The target is the putative Se/S carrier protein-like domain-containing protein from Clostridium.

Target sequence, possibly a single domain: MKDLNVCIIAFPSTSESVNLYKVLKNKRYNVVMIQTPCTISAGCARSIEIKENDLENIINEIKTNNIEIRGIFRKALSESTRRYYYEELSF

Starting minibinder: NPFDDIDIDVFENEDGSVDIIFFFPNGDYGFAVVDLSDPDHPIATIMVATSEEAKRIIEAYLREYFGDVEIEYQ

The two are predicted to dock like this:
Amino acid sequence: MKDLNVCIIAFPSTSESVNLYKVLKNKRYNVVMIQTPCTISAGCARSIEIKENDLENIINEIKTNNIEIRGIFRKALSESTRRYYYEELSF
Amino acid sequence: NPFDDIDIDVFENEDGSVDIIFFFPNGDYGFAVVDLSDPDHPIATIMVATSEEAKRIIEAYLREYFGDVEIEYQ
């Protein structure tokens, strides 16, 4: 199965997600605000979906801007269930 | 247009609701979600507003673009 080339960044609150979104938009990254998948967090939490190729640069932005995150996850497709799942990354 | 100096991004969710992110020139920001599942009774939730002025402008935006919307706060 080909890699989906997508990661999502989850946050402790919506304010942090909006802060990072603003930083990334200003630096012209192509990013999307999404509802956090239920397998990661319940409720109306928000996450930022990014291209996997941008991950290293975006991690540097998170550190530089002191933005608190909950975690970073790779989106993958299960071969057996044909459902998306999220794999938390170490960084 | 009272909204011309505000940077506004809109994202449609899979359920048809709409996320709206507001960035003001002074560095304030806001975030609202509009539930359009009942088009006769739109409900907007202001989840973030970094000042009372930002909140007031977001309310005006929601009323201008979604009509007779019920506004809630989180």

All structures and outcomes here are computed rather than measured, with each effect judged by comparing predicted interfaces.

## F31D

In what direction, if any, would the binder mutation F31D move predicted binding to the target?

Sharply downward from the starting design. F31, on the binder's third strand, rests against target T14, V18 and R46, whereas the aspartate mutant cannot be placed reliably on the target. A short, charged side chain is probably a poor cover for this partly nonpolar patch, even with an arginine nearby.

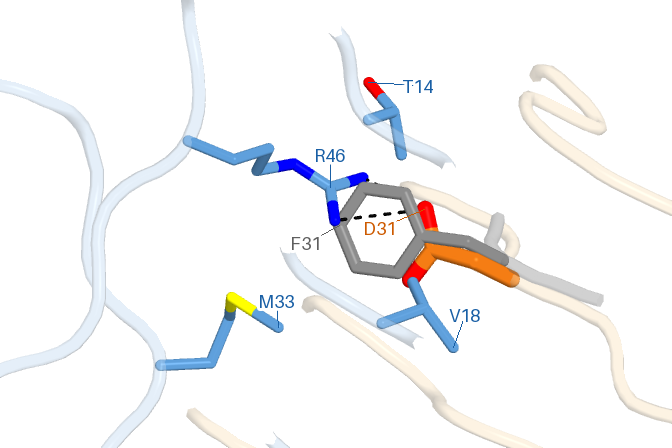
F31D, with the old side chain in gray, the new one in orange, and target T14, V18, M33 and R46 in blue. Throughout, dashed lines are the polar contacts of just the one model drawn; the text counts only contacts that most of the models share.

## S17Y

May I ask whether S17Y is bad news for predicted binding?

Yes, it does worse than the starting design. Binder S17, on the second strand, only grazes target Q35, and tyrosine finds no lasting partner. Binder N13 also loses its packing against target Q35, as does binder Y29 against target N19, so the larger ring may disturb the fit.

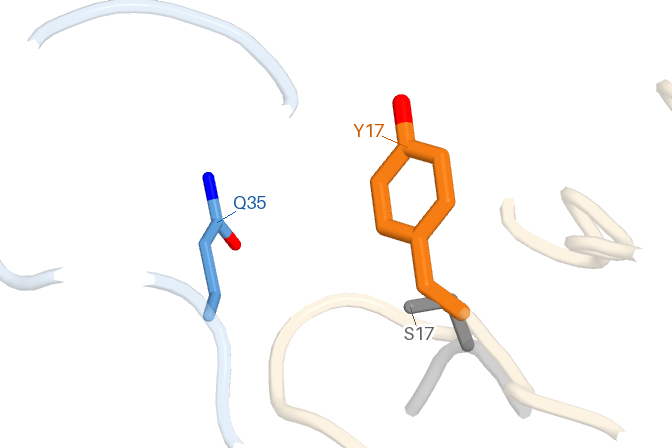
S17Y beside target Q35.

## V48L

Does V48L reduce how well the binder is expected to hold onto the target?

No, the predicted hold becomes firmer, and this mutant becomes the current lead. On the binder's fourth strand, valine touches target T14, while leucine reaches target S15 and V18. Its longer nonpolar side chain plausibly fits this helix better. Elsewhere, binder G27 gains a backbone hydrogen bond to target K22, while binder F23 and Y29 lose their packing against target V18 and N19, respectively.

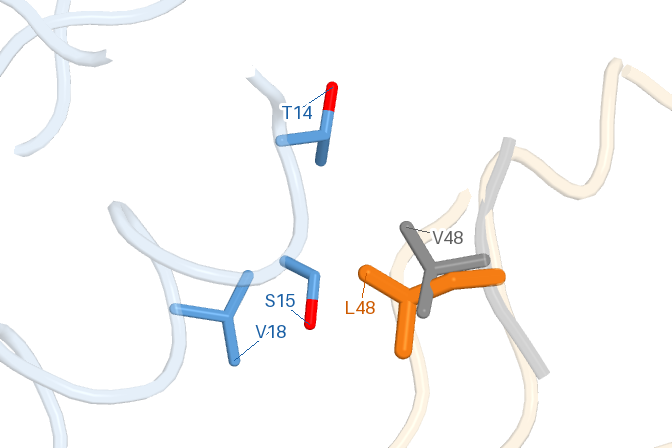
V48L with target T14, S15 and V18.

## Y29S

Is predicted binding gained or reduced with Y29S?

Gained, making V48L+Y29S the current lead. Binder Y29, on the third strand, lies against target V18, which serine hardly reaches. Binder F23 regains its contact with that valine, although the hydrogen bond from binder G27 to target K22 disappears. Removing one ring may let another settle against the helix.

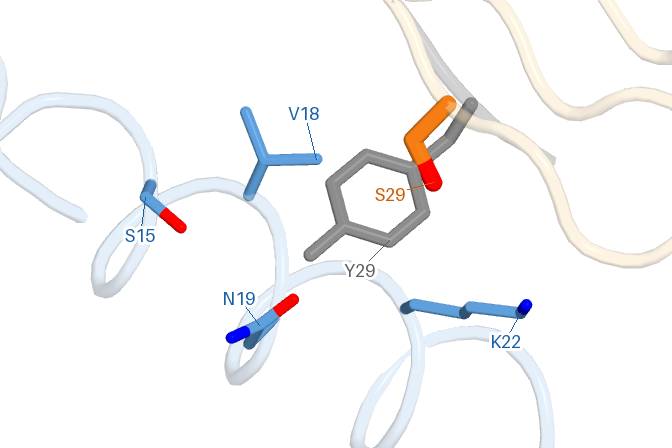
Y29S with target S15, V18, N19 and K22.

## F23Y

Which way, if any, would F23Y move modelled binding?

Far downward. Binder F23, on the second strand, nestles among target V18, Y21 and K22. Tyrosine hydrogen-bonds to the backbone of target V18 and K22 but leaves Y21. Binder D9 also loses target Y21, and binder D7 switches its salt bridge from target K25 to K22. Accommodating the hydroxyl seems to shift the interface, at a cost that new packing by binder I21 and L48 does not repay.

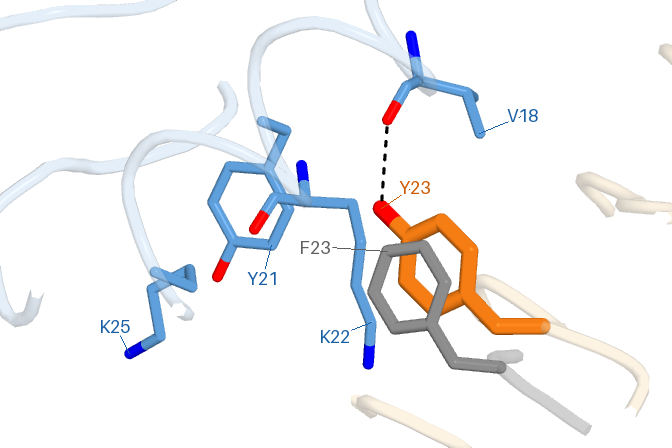
F23Y with target V18, Y21, K22 and K25.

## G27R

Would G27R be bad news for the binder's predicted affinity?

Yes, it falls behind the current lead. Binder G27, on the third strand, brushes target K22, while arginine makes no consistent contact. The contacts leave the loss unexplained, though positive charge near a lysine or the loss of glycine's backbone freedom could contribute.

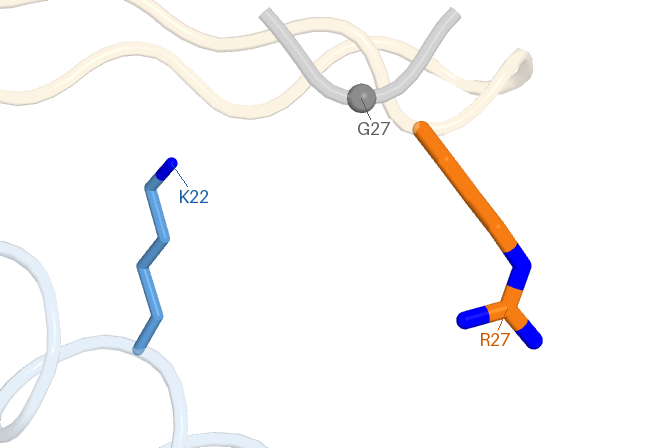
G27R beside target K22.

## V33K

If you don't mind my asking, does V33K loosen the predicted hold?

No, it is essentially unaffected, and the current lead keeps valine. Binder V33, on the third strand, scarcely meets target R46. Lysine puts a like charge near that arginine, but its flexible tip may be exposed enough to water to soften the repulsion.

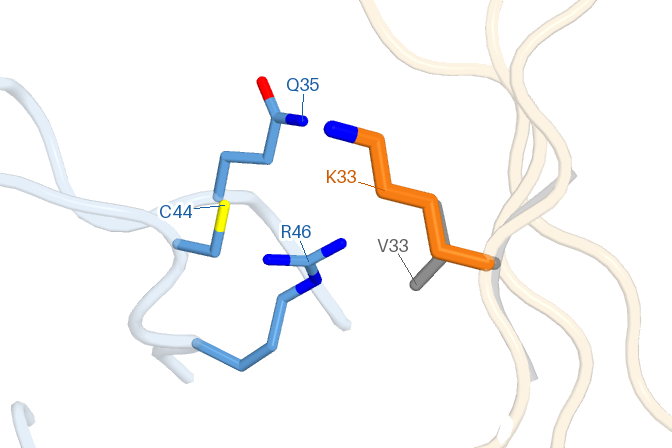
V33K with target Q35, C44 and R46.

## R63K

Is computed binding gained or reduced with R63K?

Neither; it is about the same, and the mutation is not kept. Position 63 lies on the binder's helix, where neither residue steadily touches the target. Exchanging one positive side chain for another there presumably changes little.

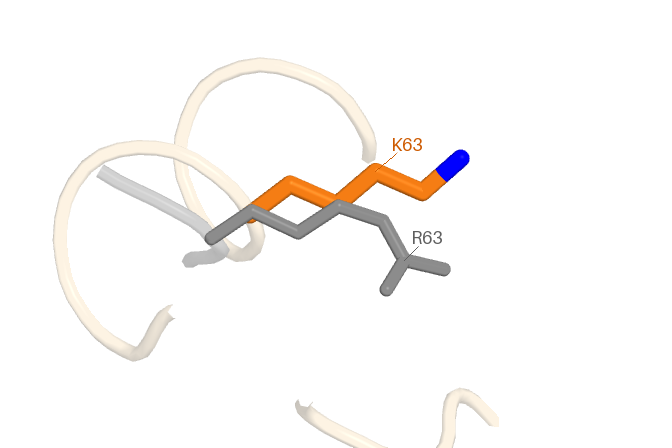
R63K, with no target residue close enough to draw.

## D19E

In what direction, if any, would D19E move predicted binding?

Downward, by a large margin. At this position on the binder's second strand, both acids lie against target R46 and form a salt bridge with it. The only contact lost is between binder N13 and target Q35, which hardly explains so large a drop. Glutamate's extra length may make the same pairing harder to accommodate.

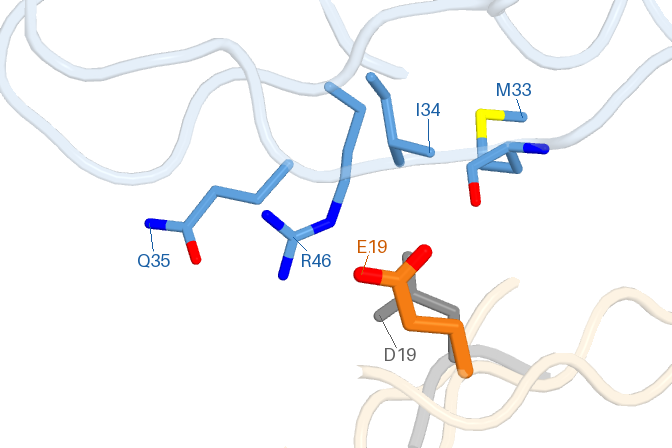
D19E with target M33, I34, Q35 and R46.

## E70K

May I ask whether E70K is bad news for modelled binding?

No, neither good nor bad, so the current lead stands. Neither glutamate nor lysine at this site on the binder's fifth strand engages the target consistently, which probably explains why reversing the charge is tolerated.

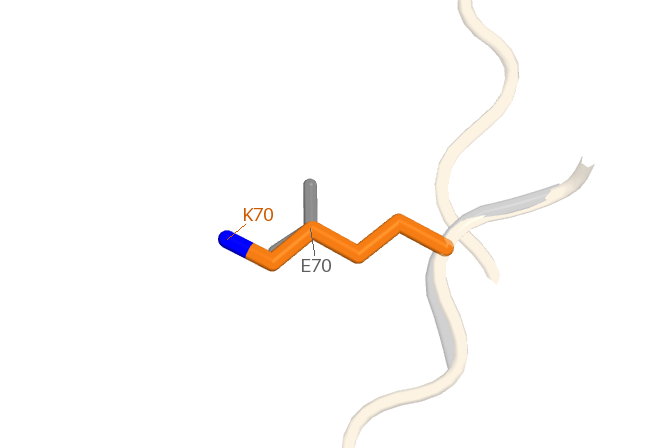
E70K, with no target residue near enough to show.

## F31E

Does F31E weaken the binder's expected grip on the target?

Yes, the predicted grip is greatly reduced. Binder F31 covers target T14, V18 and R46, but with glutamate no dependable bound arrangement emerges. Since the longer acid fares badly as aspartate did, the likely trouble is charge replacing nonpolar surface, rather than reach.

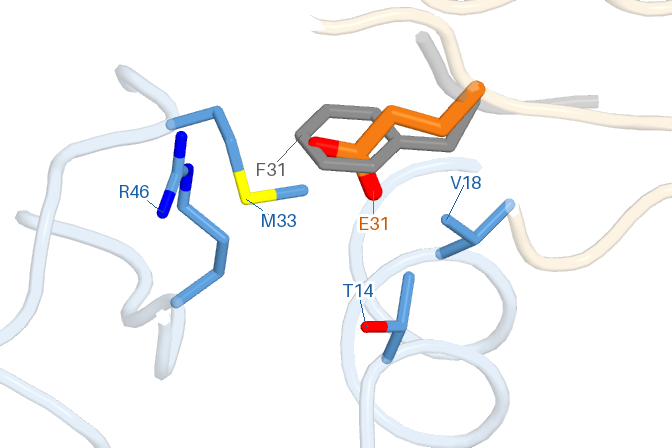
F31E laid onto the earlier design's pose, with target T14, V18, M33 and R46.

## D15N

Is predicted binding gained or reduced with D15N?

Neither; it stays about level, and aspartate remains. D15, in a binder loop, hydrogen-bonds to target Q35, whereas asparagine only skims it. That bond appears to contribute little, perhaps because water can replace it.

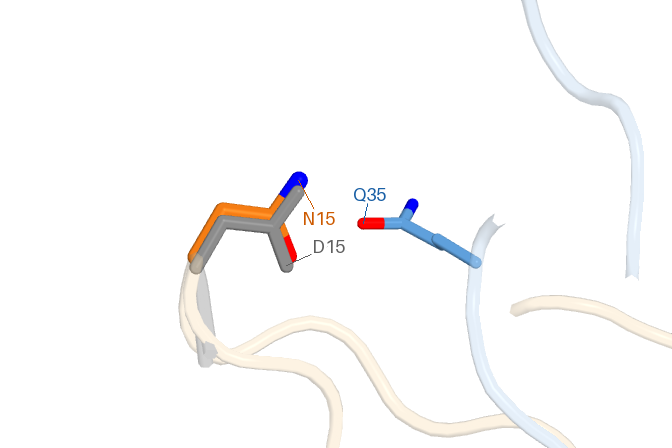
D15N beside target Q35.

## D9E

Which way, if any, would D9E move computed binding?

Downward. D9, on the binder's first strand, touches target Y21 and K25, with a hydrogen bond to the former and a salt bridge to the latter. Glutamate keeps the tyrosine but loses the lysine, and binder D7 loses its bridge to that lysine too. Packing also lapses between binder F11 and target V32, and between binder D19 and target R46. The shorter acid seems to suit this network's spacing.

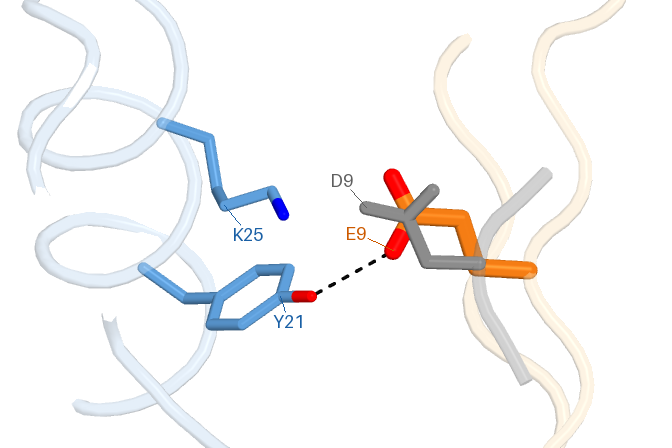
D9E with target Y21 and K25.

## F31Y

Would F31Y be bad news for predicted binding?

No, it is good news, and V48L+Y29S+F31Y becomes the current lead. Binder Y31 keeps phenylalanine's contacts with target T14, V18 and R46 and adds target M33. No new hydrogen bond appears, so the gain plausibly comes from fuller coverage of the nonpolar patch.

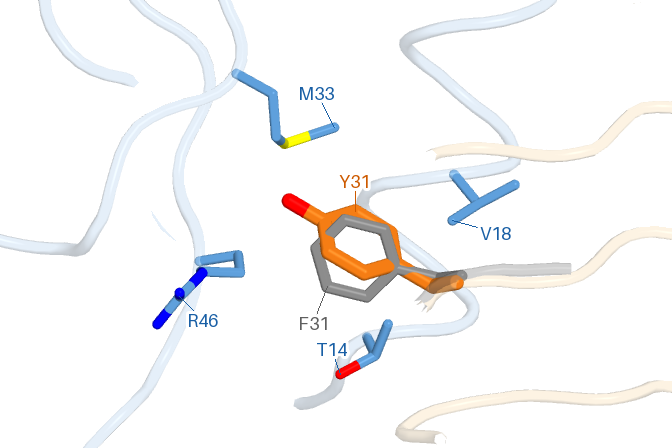
F31Y with target T14, V18, M33 and R46.

## F11Y

Does F11Y reduce the binder's modelled hold on the target?

Yes, severely. Binder F11, on the first strand, sits against target Y21, V32 and M33. Tyrosine retains these partners and adds a hydrogen bond to target Y21, so the contacts do not account for the drop. One possibility is that taking the hydroxyl out of water costs more than the bond returns.

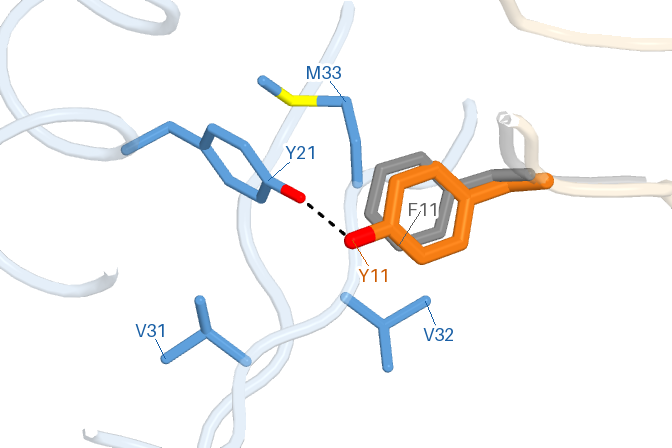
F11Y with target Y21, V31, V32 and M33.

## Y31L

Is predicted binding gained or reduced with Y31L?

Neither; it is about unchanged, and the current lead keeps tyrosine. Binder L31 touches target T14, V18 and M33 but gives up R46. This suggests that an aromatic ring is optional here, and that what counts is nonpolar bulk reaching target M33, which both tyrosine and leucine supply.

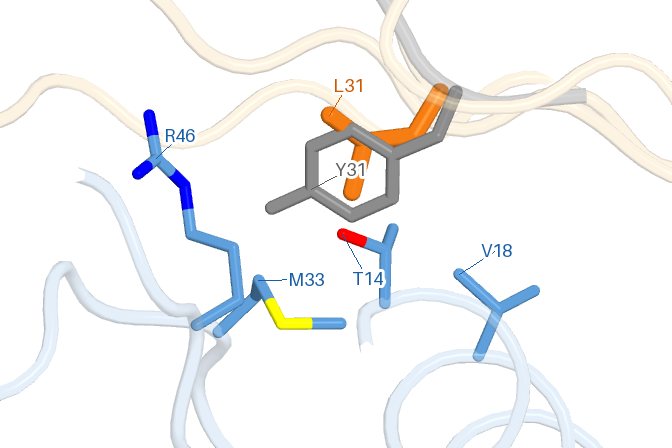
Y31L with target T14, V18, M33 and R46.

## The resulting design

Which design comes out best overall?

It is V48L+Y29S+F31Y, whose interface is confidently modelled and which is predicted to bind far better than the starting design.

Final sequence: NPFDDIDIDVFENEDGSVDIIFFFPNGDSGYAVVDLSDPDHPIATIMLATSEEAKRIIEAYLREYFGDVEIEYQ

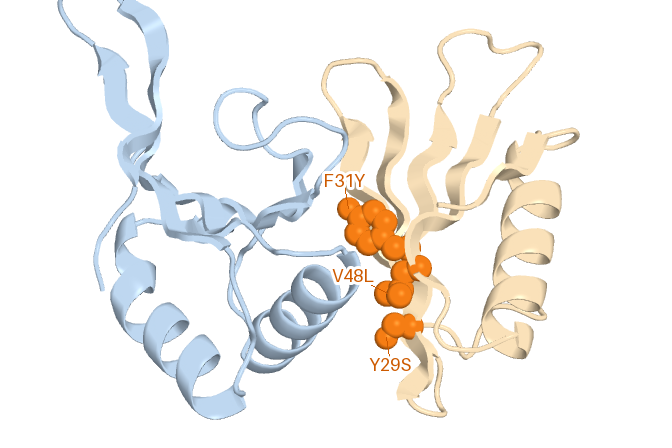
The whole final complex, with the target in pale blue, the binder in pale orange, and the side chains changed by V48L+Y29S+F31Y as orange spheres.

What does this target want from a binder?

The predictions favor a largely nonpolar face of strands laid over target V18, Y21 and M33. On the binder, that means phenylalanine at 11 and 23, tyrosine or leucine at 31, and leucine over valine at 48, with a small serine preferred to tyrosine at 29. Binder I21 also meets this patch, though no alternative is tested. Around it, binder D7 and D9 pair with target K25 and binder D19 with target R46, and aspartate is preferred to glutamate at both 9 and 19.

The predictions disfavor an acid at binder position 31, an added hydroxyl at 11 or 23, tyrosine at 17 and arginine at 27. On this surface, they favor close nonpolar fit and short acids over extra hydrogen bonds.